# Mutating a minibinder against a YkuD domain

The binder covers a surface of β-strands, with adjoining loops and a stretch of helix, on a YkuD domain-containing protein from Pseudomonadota. Its 70-residue chain meets that surface mainly through its first helix, third and fourth strands, and C-terminal tail.

Target sequence: MKKSLMFFSVLLMASTAIADSFWDHNGSTMRLQDYGNKRVFTYEYPSVKMQKAGVHQGDVLFNGFKKGDKYYGTARVFSKYCDDSLPYKVNGNVYSGPKVVLIGTRDSYSAGCIPNGRKVTDKLVFTYISSE

Starting binder: MKILYSSPNETTILVDEDEGFEILEELHEGKYGNGKYLFEADYDEETEEFIITYRKYTEEDEEEDEDYFN

Predicted structure:
């Protein structure tokens, strides 16, 4: 008497097995989500300064693409004066450490979330902590 | 490199991806010296090229705004 066992091969979405990683940025713990060429940095544990600016866990700092060691996409600044984040284009590289450095030029703002006609250049540094 | 537009105050170039990243780093590093610049870059994923617009930093430009950060 032979029972044919039907093996249910649950092909778990292997994309769900890609480990997220955690990075320090200005005292916040950031989560890097990696799916294909797409990269998203979200706040996992915002710093006290970022919390006072209205940033919560899960809020997006950066979304874009990674091509080799290069990043391209959109970063954001935050302020207690703004209900919405303020986006700007950034680009950058991965360095040893590992470290990600993003650079971009954005509008400068007055109180009340109004562009003041000036520009500033930001440098964002993400330093690797761990992976899940 | 191809110059798409140039005036006394502003220049727009088209460059490949690798040259583009080098130029952006150079523009950023020079913003506090002779010839420092402000810049914007648009990346085209299909052509793998940057369009970079840059201008010289002026005395009216602010280097930071304290209430806006990440």
């Amino acid at each position: 008497m032979k029972k044919s066992l039907m093996f249910f091969s649950v092909l778990l979405m292997a994309s769900t097995a890609i480990a997220d990683s955690f990075w320090d940025h200005n005292g916040s713990t950031m989560r890097l989500q990696d799916y294909g060429n797409k990269r998203v940095f979200t706040y996992e544990y915002p710093s006290v300064k970022m919390q006072k600016a209205g940033v919560h866990q899960g809020d997006v700092l950066f979304n874009g693409f990674k091509k080799g060691d290069k990043y391209y996409g959109t970063a954001r600044v935050f302020s207690k004066y703004c209900d919405d984040s303020l986006p700007y284009k950034v680009n950058g590289n991965v360095y040893s450490g590992p470290k990600v450095v993003l650079i971009g030029t954005r509008d400068s703002y007055s109180a009340g979330c109004i562009p003041n006609g000036r520009k500033v250049t930001d440098k964002l540094v993400f330093t690797y902590i761990s992976s899940e | 490199m191809k110059i798409l537009y140039s005036s006394p105050n502003e220049t727009t170039i088209l460059v490949d991806e690798d040259e583009g990243f080098e130029i952006l780093e150079e523009l950023h590093e020079g913003k506090y010296g002779n010839g420092k610049y402000l810049f914007e870059a648009d990346y085209d994923e299909e052509t793998e090229e940057f369009i970079i617009t840059y201008r010289k930093y002026t005395e009216e430009d602010e280097e930071e705004d304290e209430d806006y950060f990440n």

All structures and binding effects here are computed, not measured. Mutations are always in the binder, and each mutant is compared with the incumbent, the best design so far, which stays unless beaten.

## Phe21Asn/Tyr43Phe

What comes of changing aromatics in the first helix and third strand? Predicted binding is about the same. Asn21 keeps contact with target Lys70 and hydrogen-bonds to target Tyr72, while position 43 loses its backbone hydrogen bond to that tyrosine, perhaps an even trade.

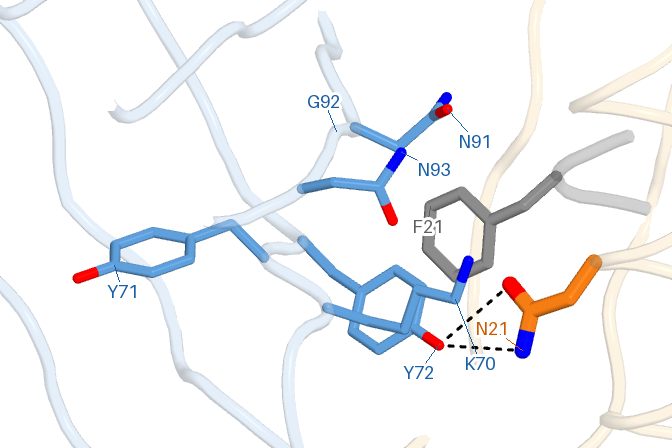
Phe21Asn, old side chain gray and new orange, with target Lys70, Tyr72 and Asn91 in blue. Dashes in these pictures mark polar contacts in a single prediction; the description keeps to bonds found in a majority of the models.

## Glu29Asp/Ala41Ser

Do a shorter helix acid and a new strand hydroxyl matter? The mutant is predicted to bind far better and becomes the incumbent. Glu29 had no lasting partner, whereas Asp29 forms a salt bridge with target Lys123. Ala41 only grazed the target, whereas Ser41 hydrogen-bonds to target Thr105 through backbone and side chain. Either could explain the gain.

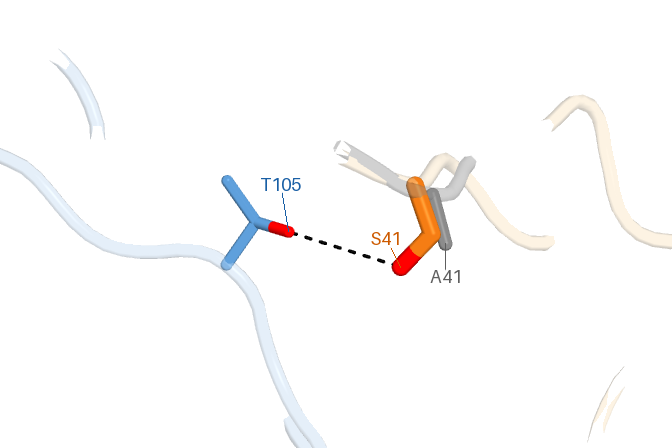
Ala41Ser beside target Thr105, with the old binder laid onto the new pose.

## Asp18Thr/Phe39Tyr/Phe69Tyr

What if a helix charge goes and two rings gain hydroxyls? The predicted effect is strongly negative. Thr18 loses the salt bridge to target Lys70, and strand residue 39 leaves target Thr121, its backbone bonding to Thr105 instead. Tyr69 keeps the old tail contacts, so the visible losses lie elsewhere.

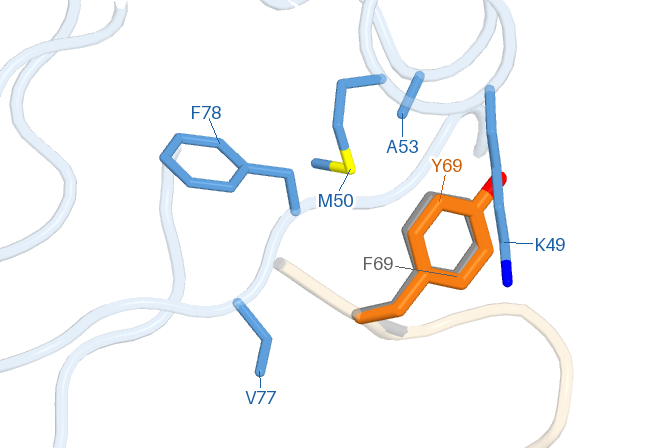
Phe69Tyr with target Lys49, Met50, Ala53 and Phe78.

## Phe50Leu/Asn70Tyr

How do a smaller fourth-strand residue and a larger terminal one fare? They underperform badly in silico. Asn70 hydrogen-bonded to target His25, Tyr88 and the Arg76 backbone; Tyr70 packs nearby without those bonds, probably too bulky for that polar niche. Leu50 also loses most of the contact with target Asn91.

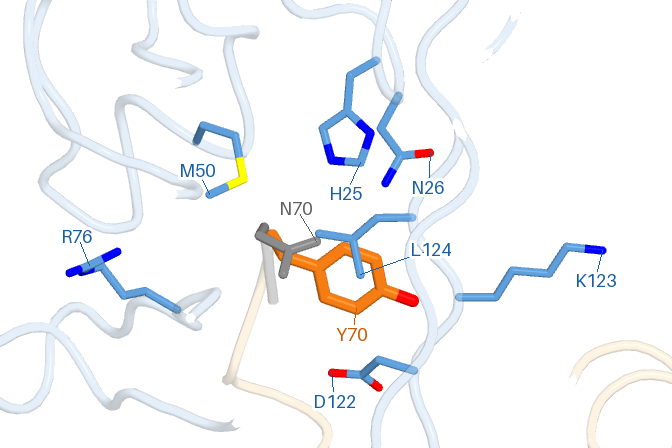
Asn70Tyr with target His25, Asn26, Arg76 and Leu124.

## Glu48Tyr/Asp65His

What happens when rings replace acids in the fourth strand and tail? A much weaker binder is expected. His65 gives up the salt bridge to target Arg106 and the hydrogen bond to the target's Tyr109 backbone. Tyr48 rests against target Lys67, which Glu48 only brushed. The lost charges may matter, but neither mutation is isolated.

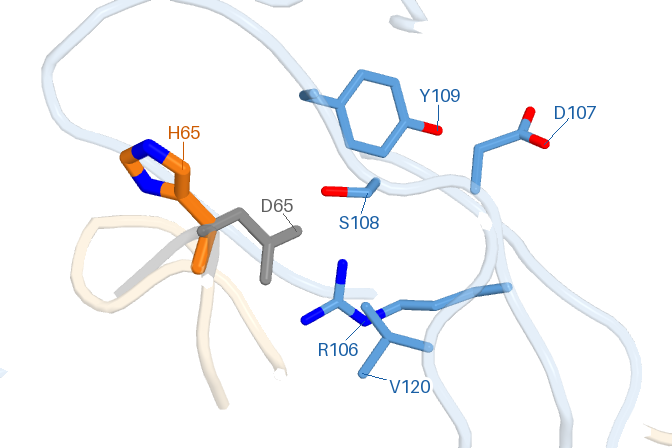
Asp65His with target Arg106, Ser108 and Tyr109.

## Glu25Trp/Glu48Ala/Asp61Gly

What follows from removing three acids? The change is computed to be highly unfavorable. In the first helix, Trp25 lies against target Asn93 and Tyr95, losing glutamate's hydrogen bond to Tyr95 and salt bridge to target Lys123, and the binder shifts. Positions 48 and 61 had little contact to lose, making Trp25 the likeliest cause.

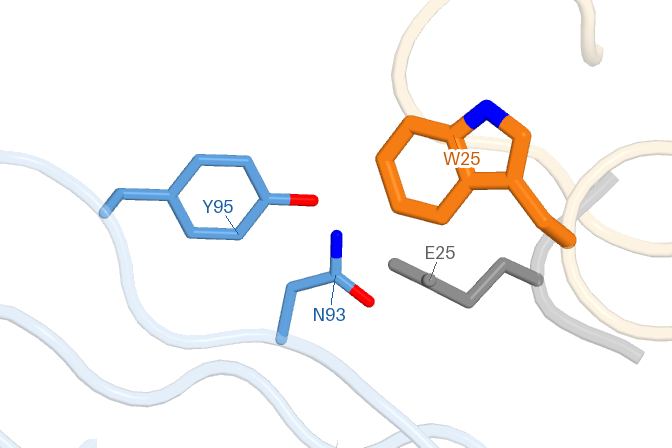
Glu25Trp with target Asn93 and Tyr95, the old binder overlaid on the new pose.

## Glu17Ser/Phe69Leu

How does trimming side chains in the helix and tail turn out? This mutant is predicted to bind worse. Ser17 loses glutamate's packing and hydrogen bond with target Tyr72, and Leu69 no longer reaches target Ala53. The third strand also loses backbone bonds to target Thr105 and Thr121, so the cost may be spread out.

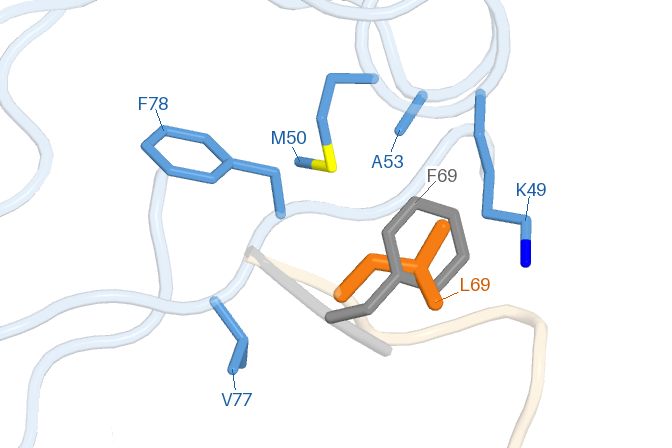
Phe69Leu with target Lys49, Met50 and Ala53.

## Phe21Asn/Asp29Asn/Phe39Tyr

What do two helix amides and a strand tyrosine do? They underperform by a wide margin in silico, and the binder moves. Phe21 covered a target patch including Asn93, Val101 and Ile103; Asn21 sits by target Lys70 and Tyr72 instead. Neutral Asn29 loses the salt bridge to target Lys123, and Tyr39 again leaves target Thr121. Together these losses plausibly unseat the helix.

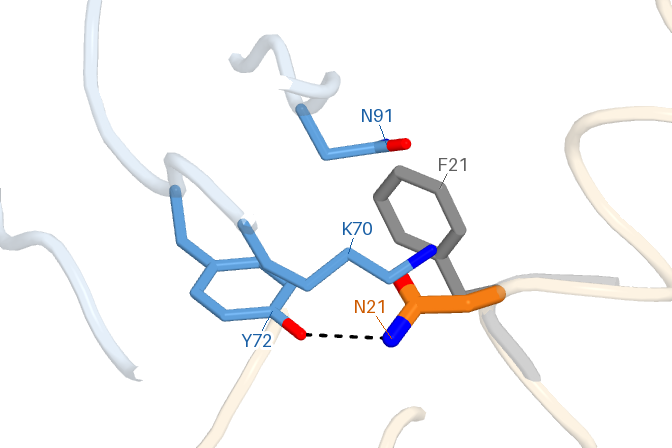
Phe21Asn with target Lys70, Tyr72 and Asn91, the old binder overlaid on the new pose.

## His28Tyr/Tyr43Phe

Does exchanging rings in the helix and third strand change anything? The predicted effect is positive, and both mutations carry forward. His28 lay against target Lys123, and the larger Tyr28 also reaches Asp122. Phe43 retains target Tyr72 and Asn91 as partners, which suggests, without proving, that the gain comes from position 28.

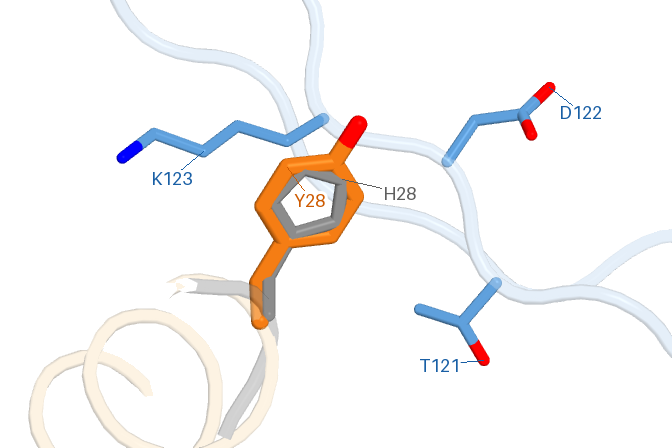
His28Tyr with target Thr121, Asp122 and Lys123.

## Phe21Asn/Leu24Arg/Glu40Val

What about a more polar helix and a less polar strand? This combination outperforms the incumbent in silico and replaces it. Arg24 keeps leucine's contact with target Ile103 and adds hydrogen bonds to target Asn91 and the backbones of both. Asn21 trades broad packing for a hydrogen bond to target Asn93, while Val40 keeps target Thr105 but leaves Lys119. Arginine's long reach and hydrogen-bond donors seem suited to exposed backbone here.

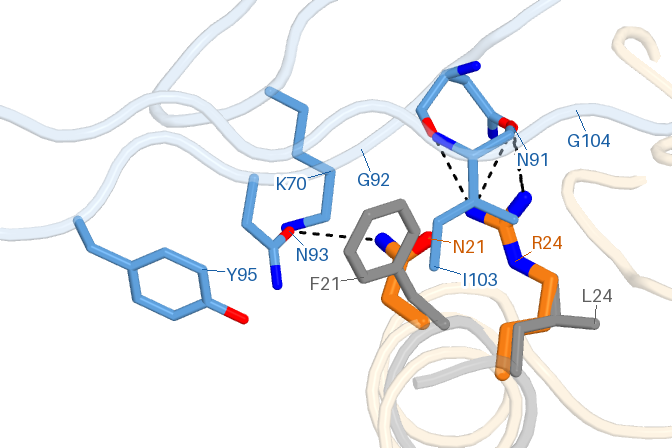
Phe21Asn/Leu24Arg with target Asn91, Asn93 and Ile103.

## Glu64Asp/Asp65Glu

Does the order of two tail acids matter? The predicted effect is neutral. Glu65 preserves the salt bridge to target Arg106, and its added hydrogen bonds to target Ser108 and Tyr109 bring no evident benefit. Position 64 had hardly any contact to lose.

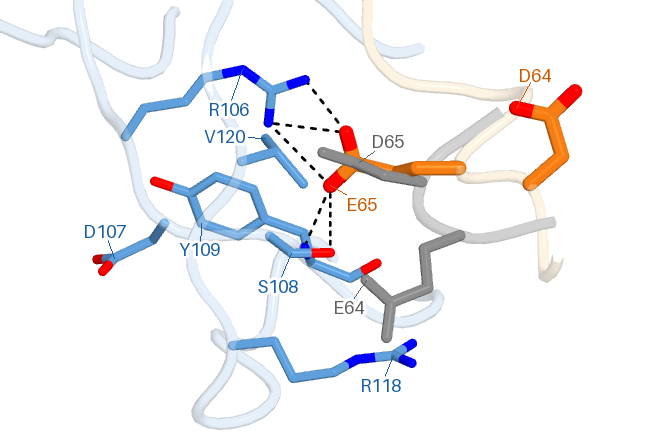
Glu64Asp/Asp65Glu with target Arg106, Ser108 and Tyr109.

## Phe50His/Phe69Ile

What results from replacing phenylalanines in the fourth strand and tail? The mutant roughly matches the incumbent in silico. His50 only skims target Asn91, where phenylalanine packed. Ile69 keeps contact with target Lys49, Met50 and Ala53 and the backbone bond to Phe78, so a ring appears optional there.

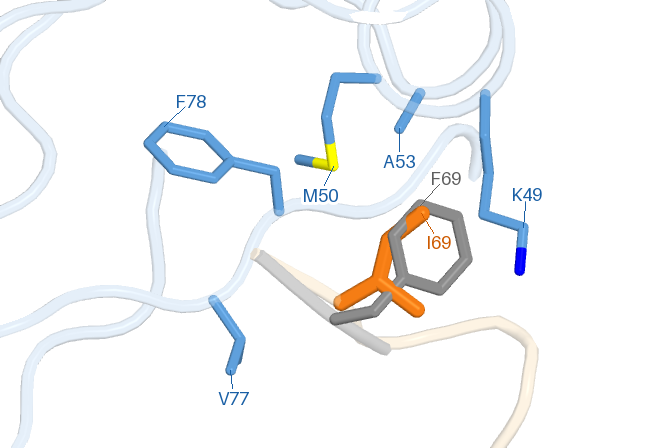
Phe69Ile with target Lys49, Met50, Ala53 and Phe78.

## Asp67Tyr/Tyr68Ile/Phe69Trp

How does the tail respond to three consecutive mutations? Predicted binding hardly moves. Ile68 loses much of tyrosine's packing and its hydrogen bonds to the target backbone at Ser110 and Cys113. Tyr67 adds contact with target Lys80, and Trp69 keeps phenylalanine's partners. The larger rings may compensate, but the contacts do not fully explain the tie.

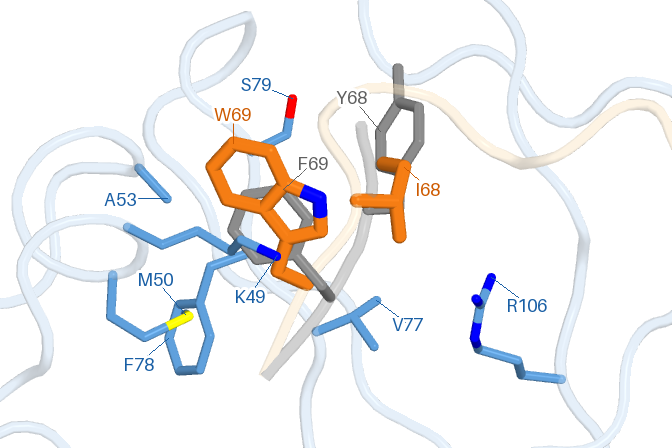
Tyr68Ile/Phe69Trp with target Lys49, Met50, Val77 and Ser79.

## Arg24Glu/Glu64Met

What does reversing a helix charge do, alongside a tail methionine? It is computed to be very unfavorable. Glu24 still touches target Ile103 but cannot donate arginine's hydrogen bonds to that residue and target Asn91. Position 64 is scarcely engaged before or after, which points to the loss of Arg24.

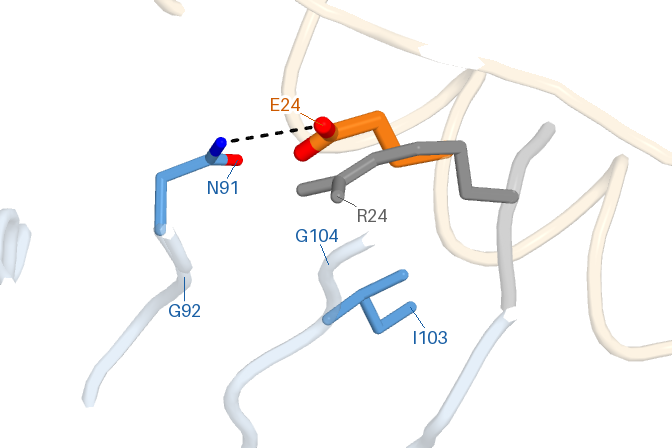
Arg24Glu with target Asn91, Gly92, Ile103 and Gly104.

## Phe50His/Glu64Gly

How does a strand histidine fare with a tail glycine? Binding is expected to stay about level. His50 again loosens contact with target Asn91, and Gly64 gives up only glancing contact with target Ser108 and Val120. Neither original side chain seems essential.

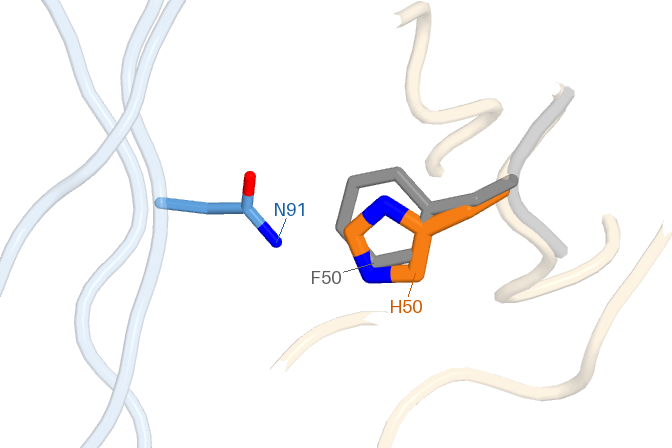
Phe50His beside target Asn91.

## Asp65His/Tyr68Phe

What if the tail sheds a charge and a hydroxyl? The computed result is a near tie. Phe68 keeps much of its packing without the hydrogen bonds to target Ser110 and Cys113. His65 loses target Arg106, but binder Glu66 takes over the salt bridge, possibly explaining the contrast with Glu48Tyr/Asp65His.

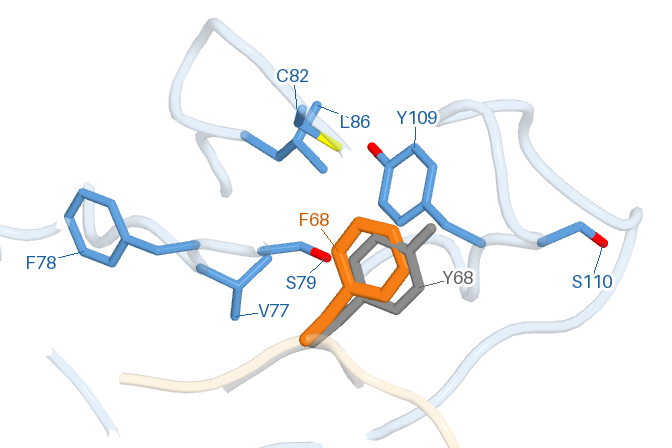
Tyr68Phe with target Val77, Cys82, Leu86 and Tyr109.

## Glu25Lys/Phe43Leu/Phe69Tyr

What comes of altering helix, strand and tail together? The mutant is predicted to bind far worse. Lys25 loses glutamate's hold on target Tyr95, Val101 and Ile103, perhaps repelled by nearby target Lys123. Leu43 loses the ring's packing against target Tyr72 and Asn91, and Tyr69 leaves target Ala53. Any of these may contribute.

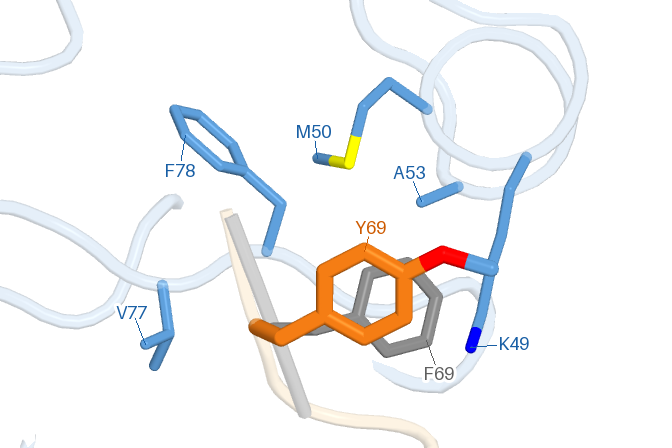
Phe69Tyr with target Lys49, Met50, Ala53 and Phe78.

## What this target wants

The best design is the Phe21Asn/Leu24Arg/Glu40Val mutant, which also inherits Glu29Asp/Ala41Ser and His28Tyr/Tyr43Phe. It is predicted to bind far better than the start, with a confidently modelled interface.

Final binder: MKILYSSPNETTILVDEDEGNEIREELYDGKYGNGKYLFVSDFDEETEEFIITYRKYTEEDEEEDEDYFN

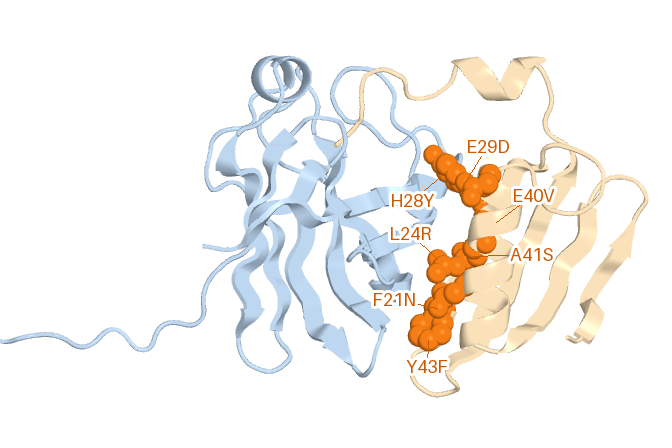
The final complex, target pale blue and binder pale orange, with side chains changed from the start as orange spheres.

On the binder's first helix, the predictions favor a long hydrogen-bond donor at 24 for target Asn91 and Ile103, tyrosine at 28, and acids at 17, 18, 25 and 29, facing target Tyr72, Lys70, Tyr95 and Lys123 respectively. On the third strand they favor serine at 41 beside target Thr105, flanked by phenylalanines at 39 and 43. In the tail they favor an acid within reach of target Arg106, a hydrophobic residue at 69 that reaches target Ala53, and a compact amide at 70. Binder positions 50, 64, 67 and 68 appear more forgiving.

The predictions disfavor mutants with reversed charges at 24 or 25, tryptophan at 25, leucine at 43 or 69, loss of the acid at 48, or tyrosine at 39, 69 or 70. Since every mutation comes in combination, each single-position preference remains an inference.